User: What chemical problem does this site on the DUF1330 domain-containing protein from Methylorubrum extorquens pose for a nanobody? Here are the sequences, numbered sequentially rather than by an antibody scheme.

Target: MAKGFWIVRVDVSDAEAYKAYAAANGAAFARFGGRFLVRGGAFEAVAGQARARNVIVEFPSYDDALACWNSDLYQSARALQKGGAEADILVIEGYDGPQPVVSEPSPMPGTASE

Starting nanobody: QVQLVESGGGLVQAGGSLRLSCAASGRPFKNYNMGWFRQAPGKERDIVAAIIVGFLDIYYADSVKGRFTISRDNAKNTVYLQMNSLKPEDTAVYYCNAGSGDYPLEEVFTSWGQGTQVTVSS

The predicted pose of the binder on its target:
């Protein structure tokens, strides 16, 4: 089963309100099996616009990720922001398919053949 | 890789002031959390102050609140620690640190300077 994810991009304008939200949101993530893969990490805006804070949360499934977002537990925590943050947030399904492979020249086994 | 160089330490009498500087090079630092830590002889390394970029937040240890001020000058790629009303218990090696993540108290701070000695005489 593919994992589910939140991709969150946030600009914070009220640090105290946002800290209250951040302190409260862990219960929802724990309930729905969320784990942080990215949590306010340092970044470079290499193209386009970036918001100041970026978060990725992994969940056991897309349905768990969406259920977390829709839960009273999460939405009660989010309300603590009191408009002190602007965010772009999506819930997205993970990818379990093949990964790109690097085609490097294999070391020829001591040979002149191709 | 990030290189950090602390300066501004020295010997000062109790009640005095010092300003520490941490010059960063290598990568741009505007999006890193920056912190000051200290280690007294025989003691664990403790967080003193930090700037948390994504929260627009500044943290101070209770023992330094109201006396110390952390600031950042992005044009100079430098972080400062202004230390006022110094006490003998502030005597330590002070380290600048750069990291990422939400809070400076955790192990996410991974790039360290070599430290600068601050000695406060009674």

Model: The binder must satisfy a mixture of charges and exposed backbone. The target presents Arg39 and Arg53, a loop from Gly40 to Glu44, and a helix carrying both Glu16 and Lys19. Every structure and binding outcome here is a computational prediction, not an assay result.

User: The binder's Asp102 forms salt bridges with both arginines, Gly54 and Leu56 graze the target, and Tyr103 has no steady contact. What would you expect G54E, L56Y, D102Y and Y103F to do to binding?

Model: Probably weaken it greatly. No reliable pose emerges. Losing the salt bridges is a plausible cause, though four mutations share the blame.

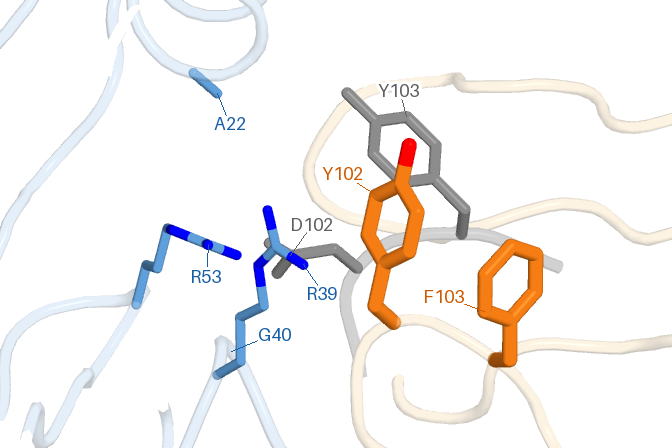
D102Y and Y103F near target Arg39 and Arg53, with old side chains gray, new ones orange and target residues blue. In every panel, a dashed line is a polar contact in that particular model; the text counts only contacts that most of the models share.

User: Binder Pro28 brushes target Glu44, while Asn31 lies against Phe43 and hydrogen-bonds to its backbone. Would predicted binding be better or worse after P28N and N31W?

Model: Better, so this becomes the working design. Asn28 still only brushes Glu44. Trp31 gives up the hydrogen bond but covers target Phe43 and Ala52, and its broad ring may bury more nonpolar surface. Binder Ser100 leaves Gly41 and hydrogen-bonds to the Ala42 backbone, while Asp102 gains a backbone bond with Arg39.

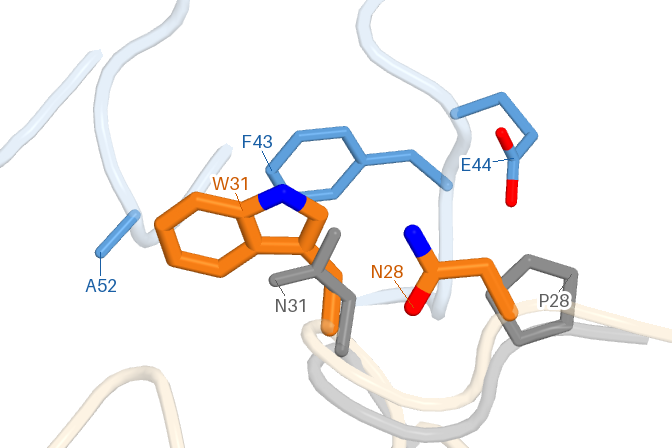
N31W and P28N beside target Phe43, Glu44 and Ala52.

User: Binder Gly54 skims target Val12, Ala52 and Arg53, and Asp102 holds the arginines. Do G54T and D102P leave predicted binding intact?

Model: No, they impair it severely, leaving no dependable pose. Proline has neither a charge nor a backbone NH, so it could undo both kinds of bond at 102.

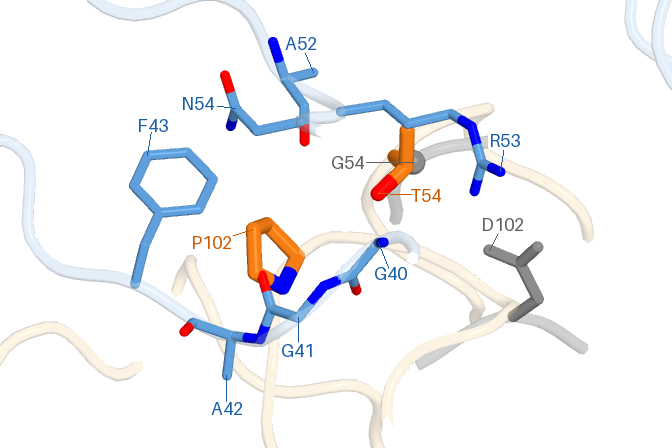
D102P and G54T near target Gly40, Ala52 and Arg53.

User: Binder Ser100 bonds to the target's Ala42 backbone. What do you expect from S100L together with G54Q, at that lightly touching glycine?

Model: Probably much weaker binding. The model cannot place this mutant with confidence. Leucine lacks serine's hydroxyl, and either larger side chain might crowd the target.

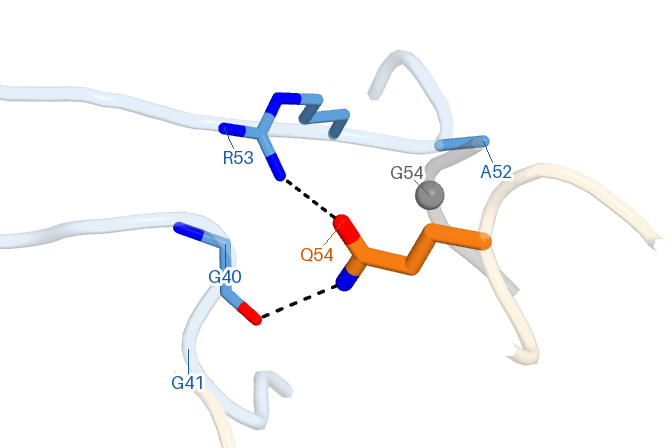
G54Q near target Ala52 and Arg53.

User: Binder Trp31 rests on target Phe43 and Ala52, while Tyr103 makes no lasting contact. Better or worse after W31F and Y103F?

Model: Far worse, the prediction says, with no settled pose. Phenylalanine may cover the patch less well, but the contacts hardly explain so large a loss.

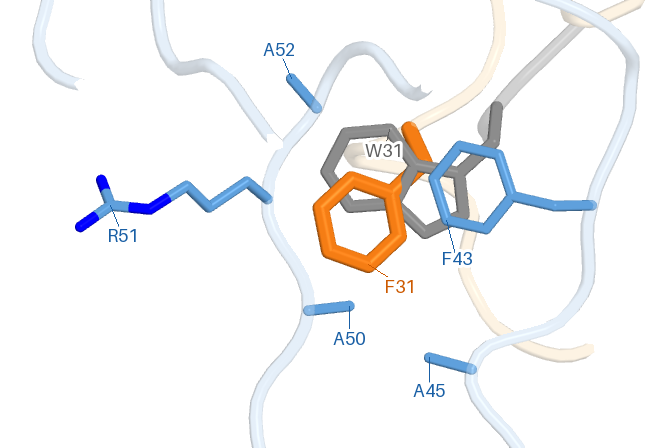
W31F beside target Phe43 and Ala52.

User: Binder Leu56 grazes target Val12, Ser13 and Ala15. Asp57 touches Ala15 and pairs with Lys19, though near the like-charged Glu16. Does binding survive L56M and D57S?

Model: No, it is predicted to fall sharply, and the pose becomes uncertain. Perhaps the Lys19 salt bridge is worth more than relief from Glu16.

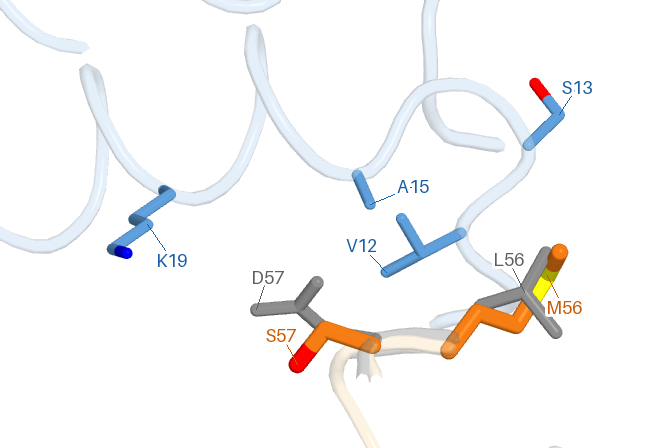
D57S and L56M near target Val12, Ala15 and Lys19.

User: What should W31Q and S100T do, replacing the binder's ring on Phe43 and its serine bonded to Ala42?

Model: Probably weaken binding greatly. No convincing complex forms. Glutamine offers less nonpolar surface, and threonine's extra methyl may fit poorly against the target loop.

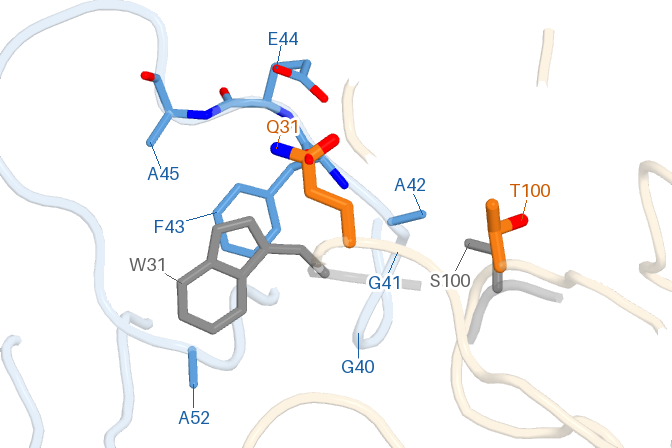
W31Q and S100T along target Gly40 to Ala45.

User: Binder Val53 has no steady contact, and Leu56 only skims the Val12 region. Would binding be better or worse after V53P and L56N?

Model: Much worse, apparently, as the model finds no trustworthy pose. Such slight contacts don't explain it, though proline could reshape CDR2.

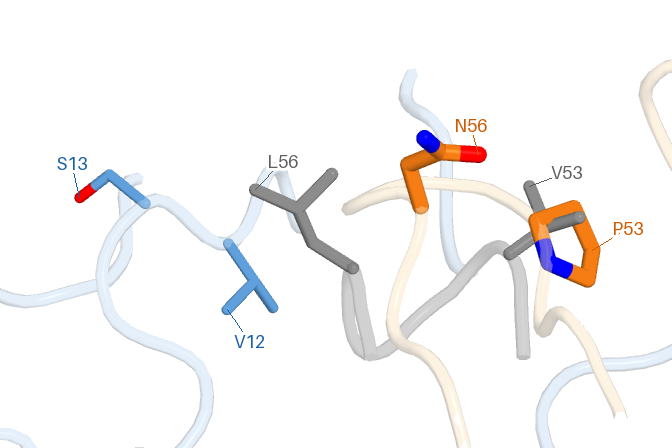
L56N and V53P near target Val12 and Ser13.

User: Binder Tyr32 lies on target Ala42, and Gly54 brushes Ala52 and Arg53. Do Y32K and G54V preserve binding?

Model: No, a large loss is predicted, without a clear pose. Lysine removes the aromatic cover from Ala42, and branched valine may not fit where glycine sits.

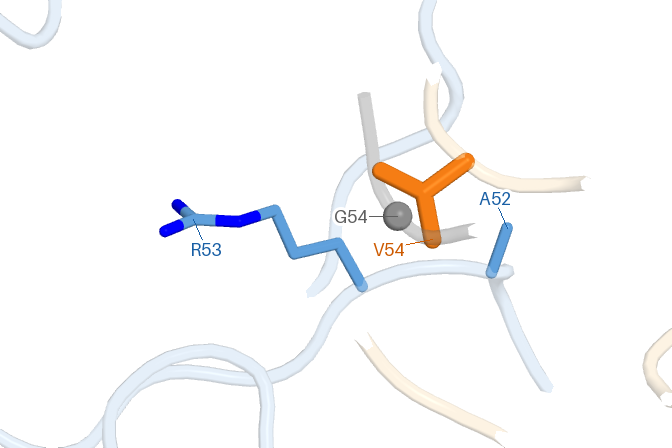
G54V beside target Ala52 and Arg53.

User: Binder Phe55 contacts target Tyr18, Lys19, Ala22 and Arg53, and Leu56 still grazes Val12. What would you expect of F55M with L56N?

Model: Probably stronger binding, and this is the new working design. Met55 keeps those contacts except Ala22, while Asn56 rests on Val12 and hydrogen-bonds to its backbone. Binder Tyr103 reaches Lys19, and Asp102 retains only its salt bridges. The new bond may drive the gain, but L56N also appears in the poor V53P mutant, so its neighbors seem to matter.

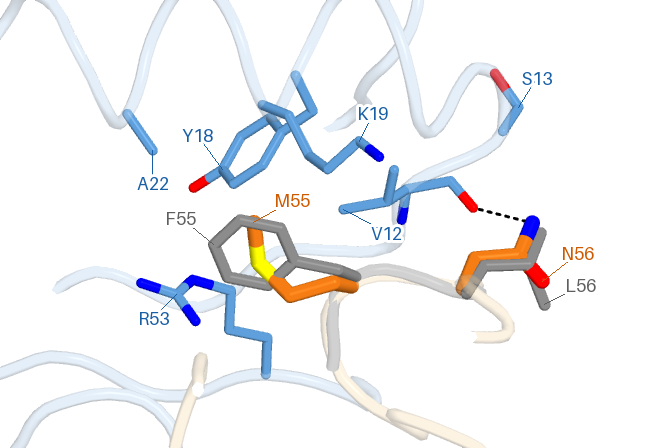
F55M and L56N near target Val12, Tyr18, Lys19 and Arg53.

User: Binder Trp31 covers Phe43 and Ala52, Tyr32 and Ser100 contact Ala42, and Gly99 just reaches it. Better or worse after W31R, Y32W, G99L and S100H?

Model: Far worse in the prediction, with no reliable placement. Three larger residues around Ala42 could overcrowd that loop.

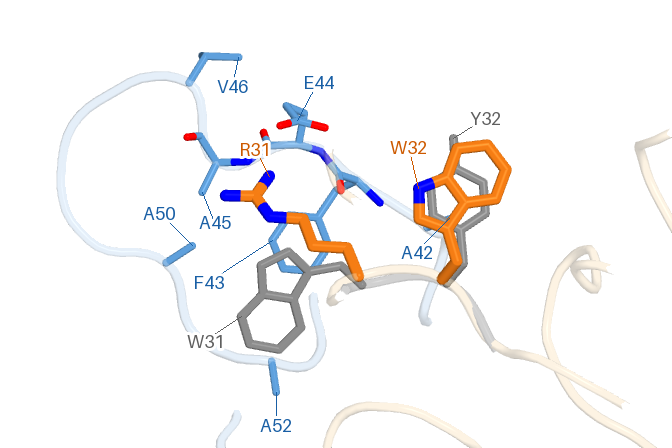
W31R and Y32W near target Ala42, Phe43 and Ala52.

User: Do W31L and D102L, replacing the ring on Phe43 and the arginines' partner, leave binding intact?

Model: No, they are predicted to damage it badly, and the pose is unresolved. Leucine covers less than tryptophan and cannot balance the arginines' charge.

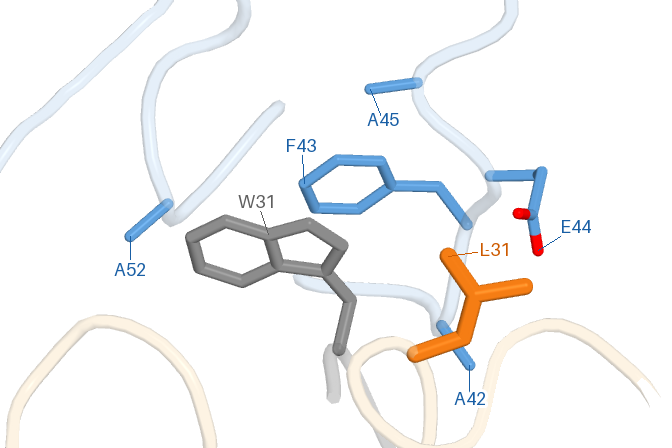
W31L beside target Phe43 and Ala52.

User: What would W31Y with D102L do at those same contacts?

Model: Probably weaken binding greatly, again without a credible pose. An aromatic ring at 31 brings no rescue, which suggests the shared loss of Asp102 matters.

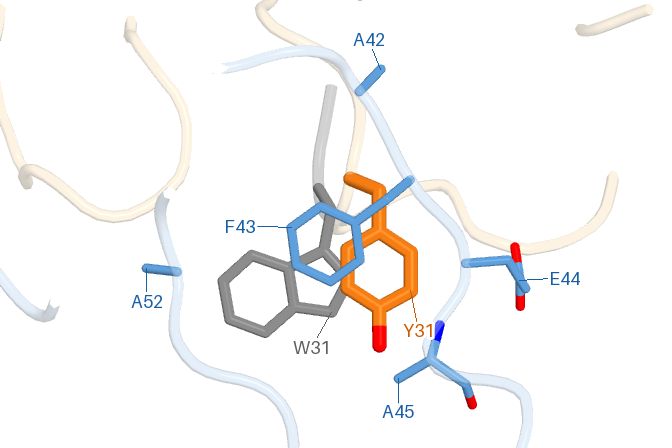
W31Y beside target Phe43 and Ala52.

User: Binder Phe29, Val53 and Val108 lack steady contacts, and Gly54 skims Arg53. Better or worse after F29I, V53P, G54S and V108I?

Model: Better, by prediction, and all four enter the working design. Ser54 lies against target Arg53 and hydrogen-bonds to it, Pro53 brushes Ala52, and neither isoleucine makes steady contact. Asp102 regains its packing and backbone bond with Arg39, while Met55 and Tyr103 leave Lys19. Serine may be small enough to fit yet polar enough to bond, although its contribution isn't isolated.

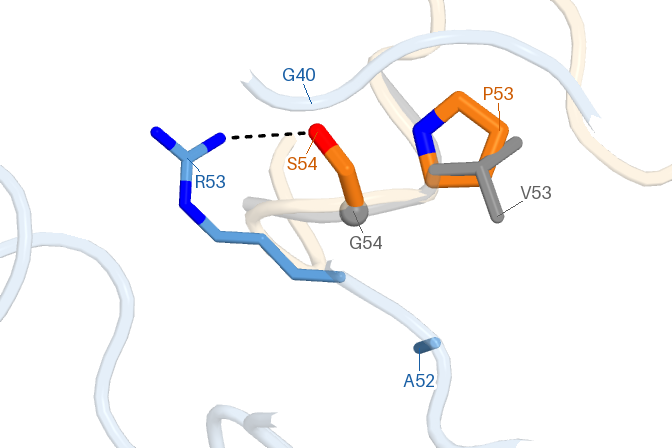
G54S and V53P near target Ala52 and Arg53.

User: Neither Tyr103 nor Thr110 of the binder steadily touches the target. Do Y103G and T110K leave binding intact?

Model: Yes, essentially untouched in the model. Neither replacement makes steady contact, which probably explains the tolerance. The working design stays as it is.

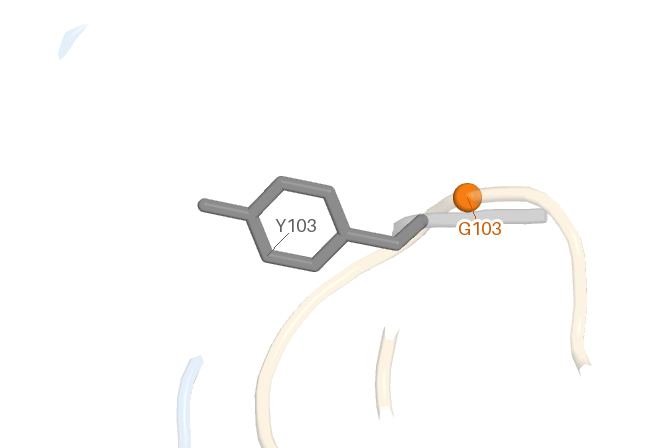
Y103G, with no target residue close enough to draw.

User: Binder Tyr32 sits on Ala42, and Asp102 bonds to Arg39's backbone and both arginine side chains. What do you expect from Y32K and D102E?

Model: Probably much weaker binding. Lys32 still touches Ala42, Glu102 keeps both salt bridges, and Tyr103 reaches Lys19. However, the hydrogen bonds from binder positions 100, 101 and 102 to the target backbone vanish. The longer glutamate may push CDR3 out of alignment, though Lys32 could contribute.

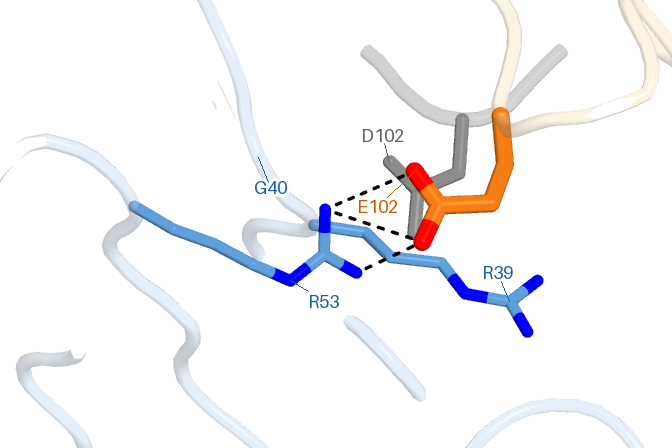
D102E near target Arg39, Gly40 and Arg53.

User: Binder Gly101 shares a backbone bond with target Gly40, beside Asp102 on the arginines. Better or worse after G101F and D102A?

Model: Far worse, according to the model. Phe101 has no steady contact, Ala102 merely grazes Arg39, and Ser100 loses its bond. Met55 and Tyr103 touch Lys19, but Asp57 no longer lies against it. CDR3 apparently loses both its charge pairing and its close fit.

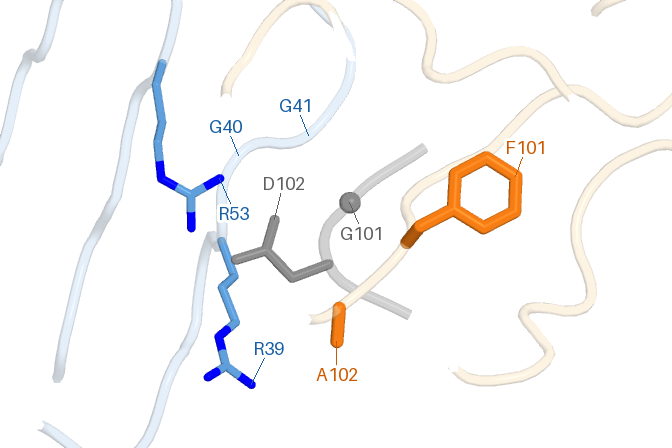
D102A and G101F near target Arg39, Gly40 and Arg53.

User: Binder Asn56 bonds to Val12, Asp57 to Lys19, Ser100 to Ala42 and Asp102 to the arginines. Does binding withstand N56L, D57N, S100T and D102Q?

Model: No, it is predicted to suffer heavily, with no secure pose. Neutral amides cannot form salt bridges, and leucine's side chain cannot hydrogen-bond, so several anchors probably go together.

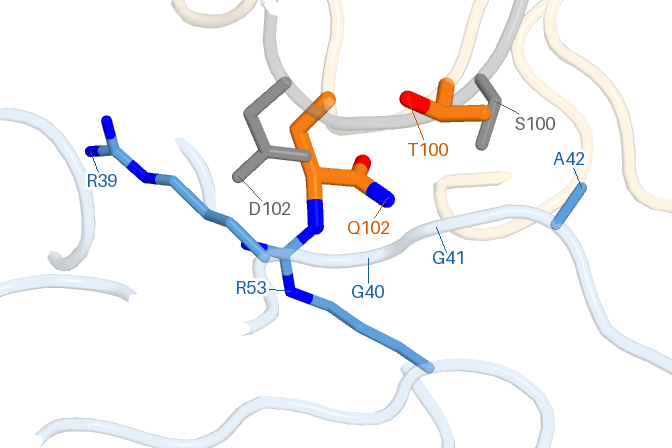
D102Q and S100T near target Arg39, Ala42 and Arg53.

User: Which design comes out best?

Model: The working design carrying P28N, F29I, N31W, V53P, G54S, F55M, L56N and V108I. It is predicted to bind far better than the start, with a confidently modelled interface.

Final sequence: QVQLVESGGGLVQAGGSLRLSCAASGRNIKWYNMGWFRQAPGKERDIVAAIIPSMNDIYYADSVKGRFTISRDNAKNTVYLQMNSLKPEDTAVYYCNAGSGDYPLEEIFTSWGQGTQVTVSS

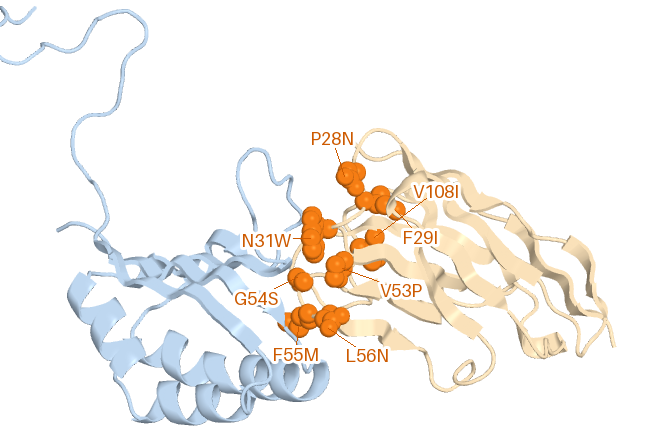
The final complex, with the target pale blue, the binder pale orange and side chains that differ from the start as orange spheres.

User: What does this target want from a binder?

Model: The predictions favor a CDR3 lying close along the target's backbone, with Ser100 bonded to Ala42, Gly101 to Gly40, and a short acidic Asp102 pairing with Arg39 and Arg53. In CDR1, they favor broad aromatics, Trp31 over Phe43 and Ala52 and Tyr32 over Ala42. In CDR2, they favor small polar Ser54 at Arg53, flexible nonpolar Met55 against Tyr18, Asn56 bonding to Val12's backbone, and acidic Asp57 at Lys19.

They disfavor removing either aspartate, lengthening Asp102, replacing Trp31 or Tyr32, enlarging Ser100 or Gly101, and going beyond serine's size at 54, while positions 103 and 110 look tolerant. Every mutant combines mutations, so each preference for a single position remains an inference.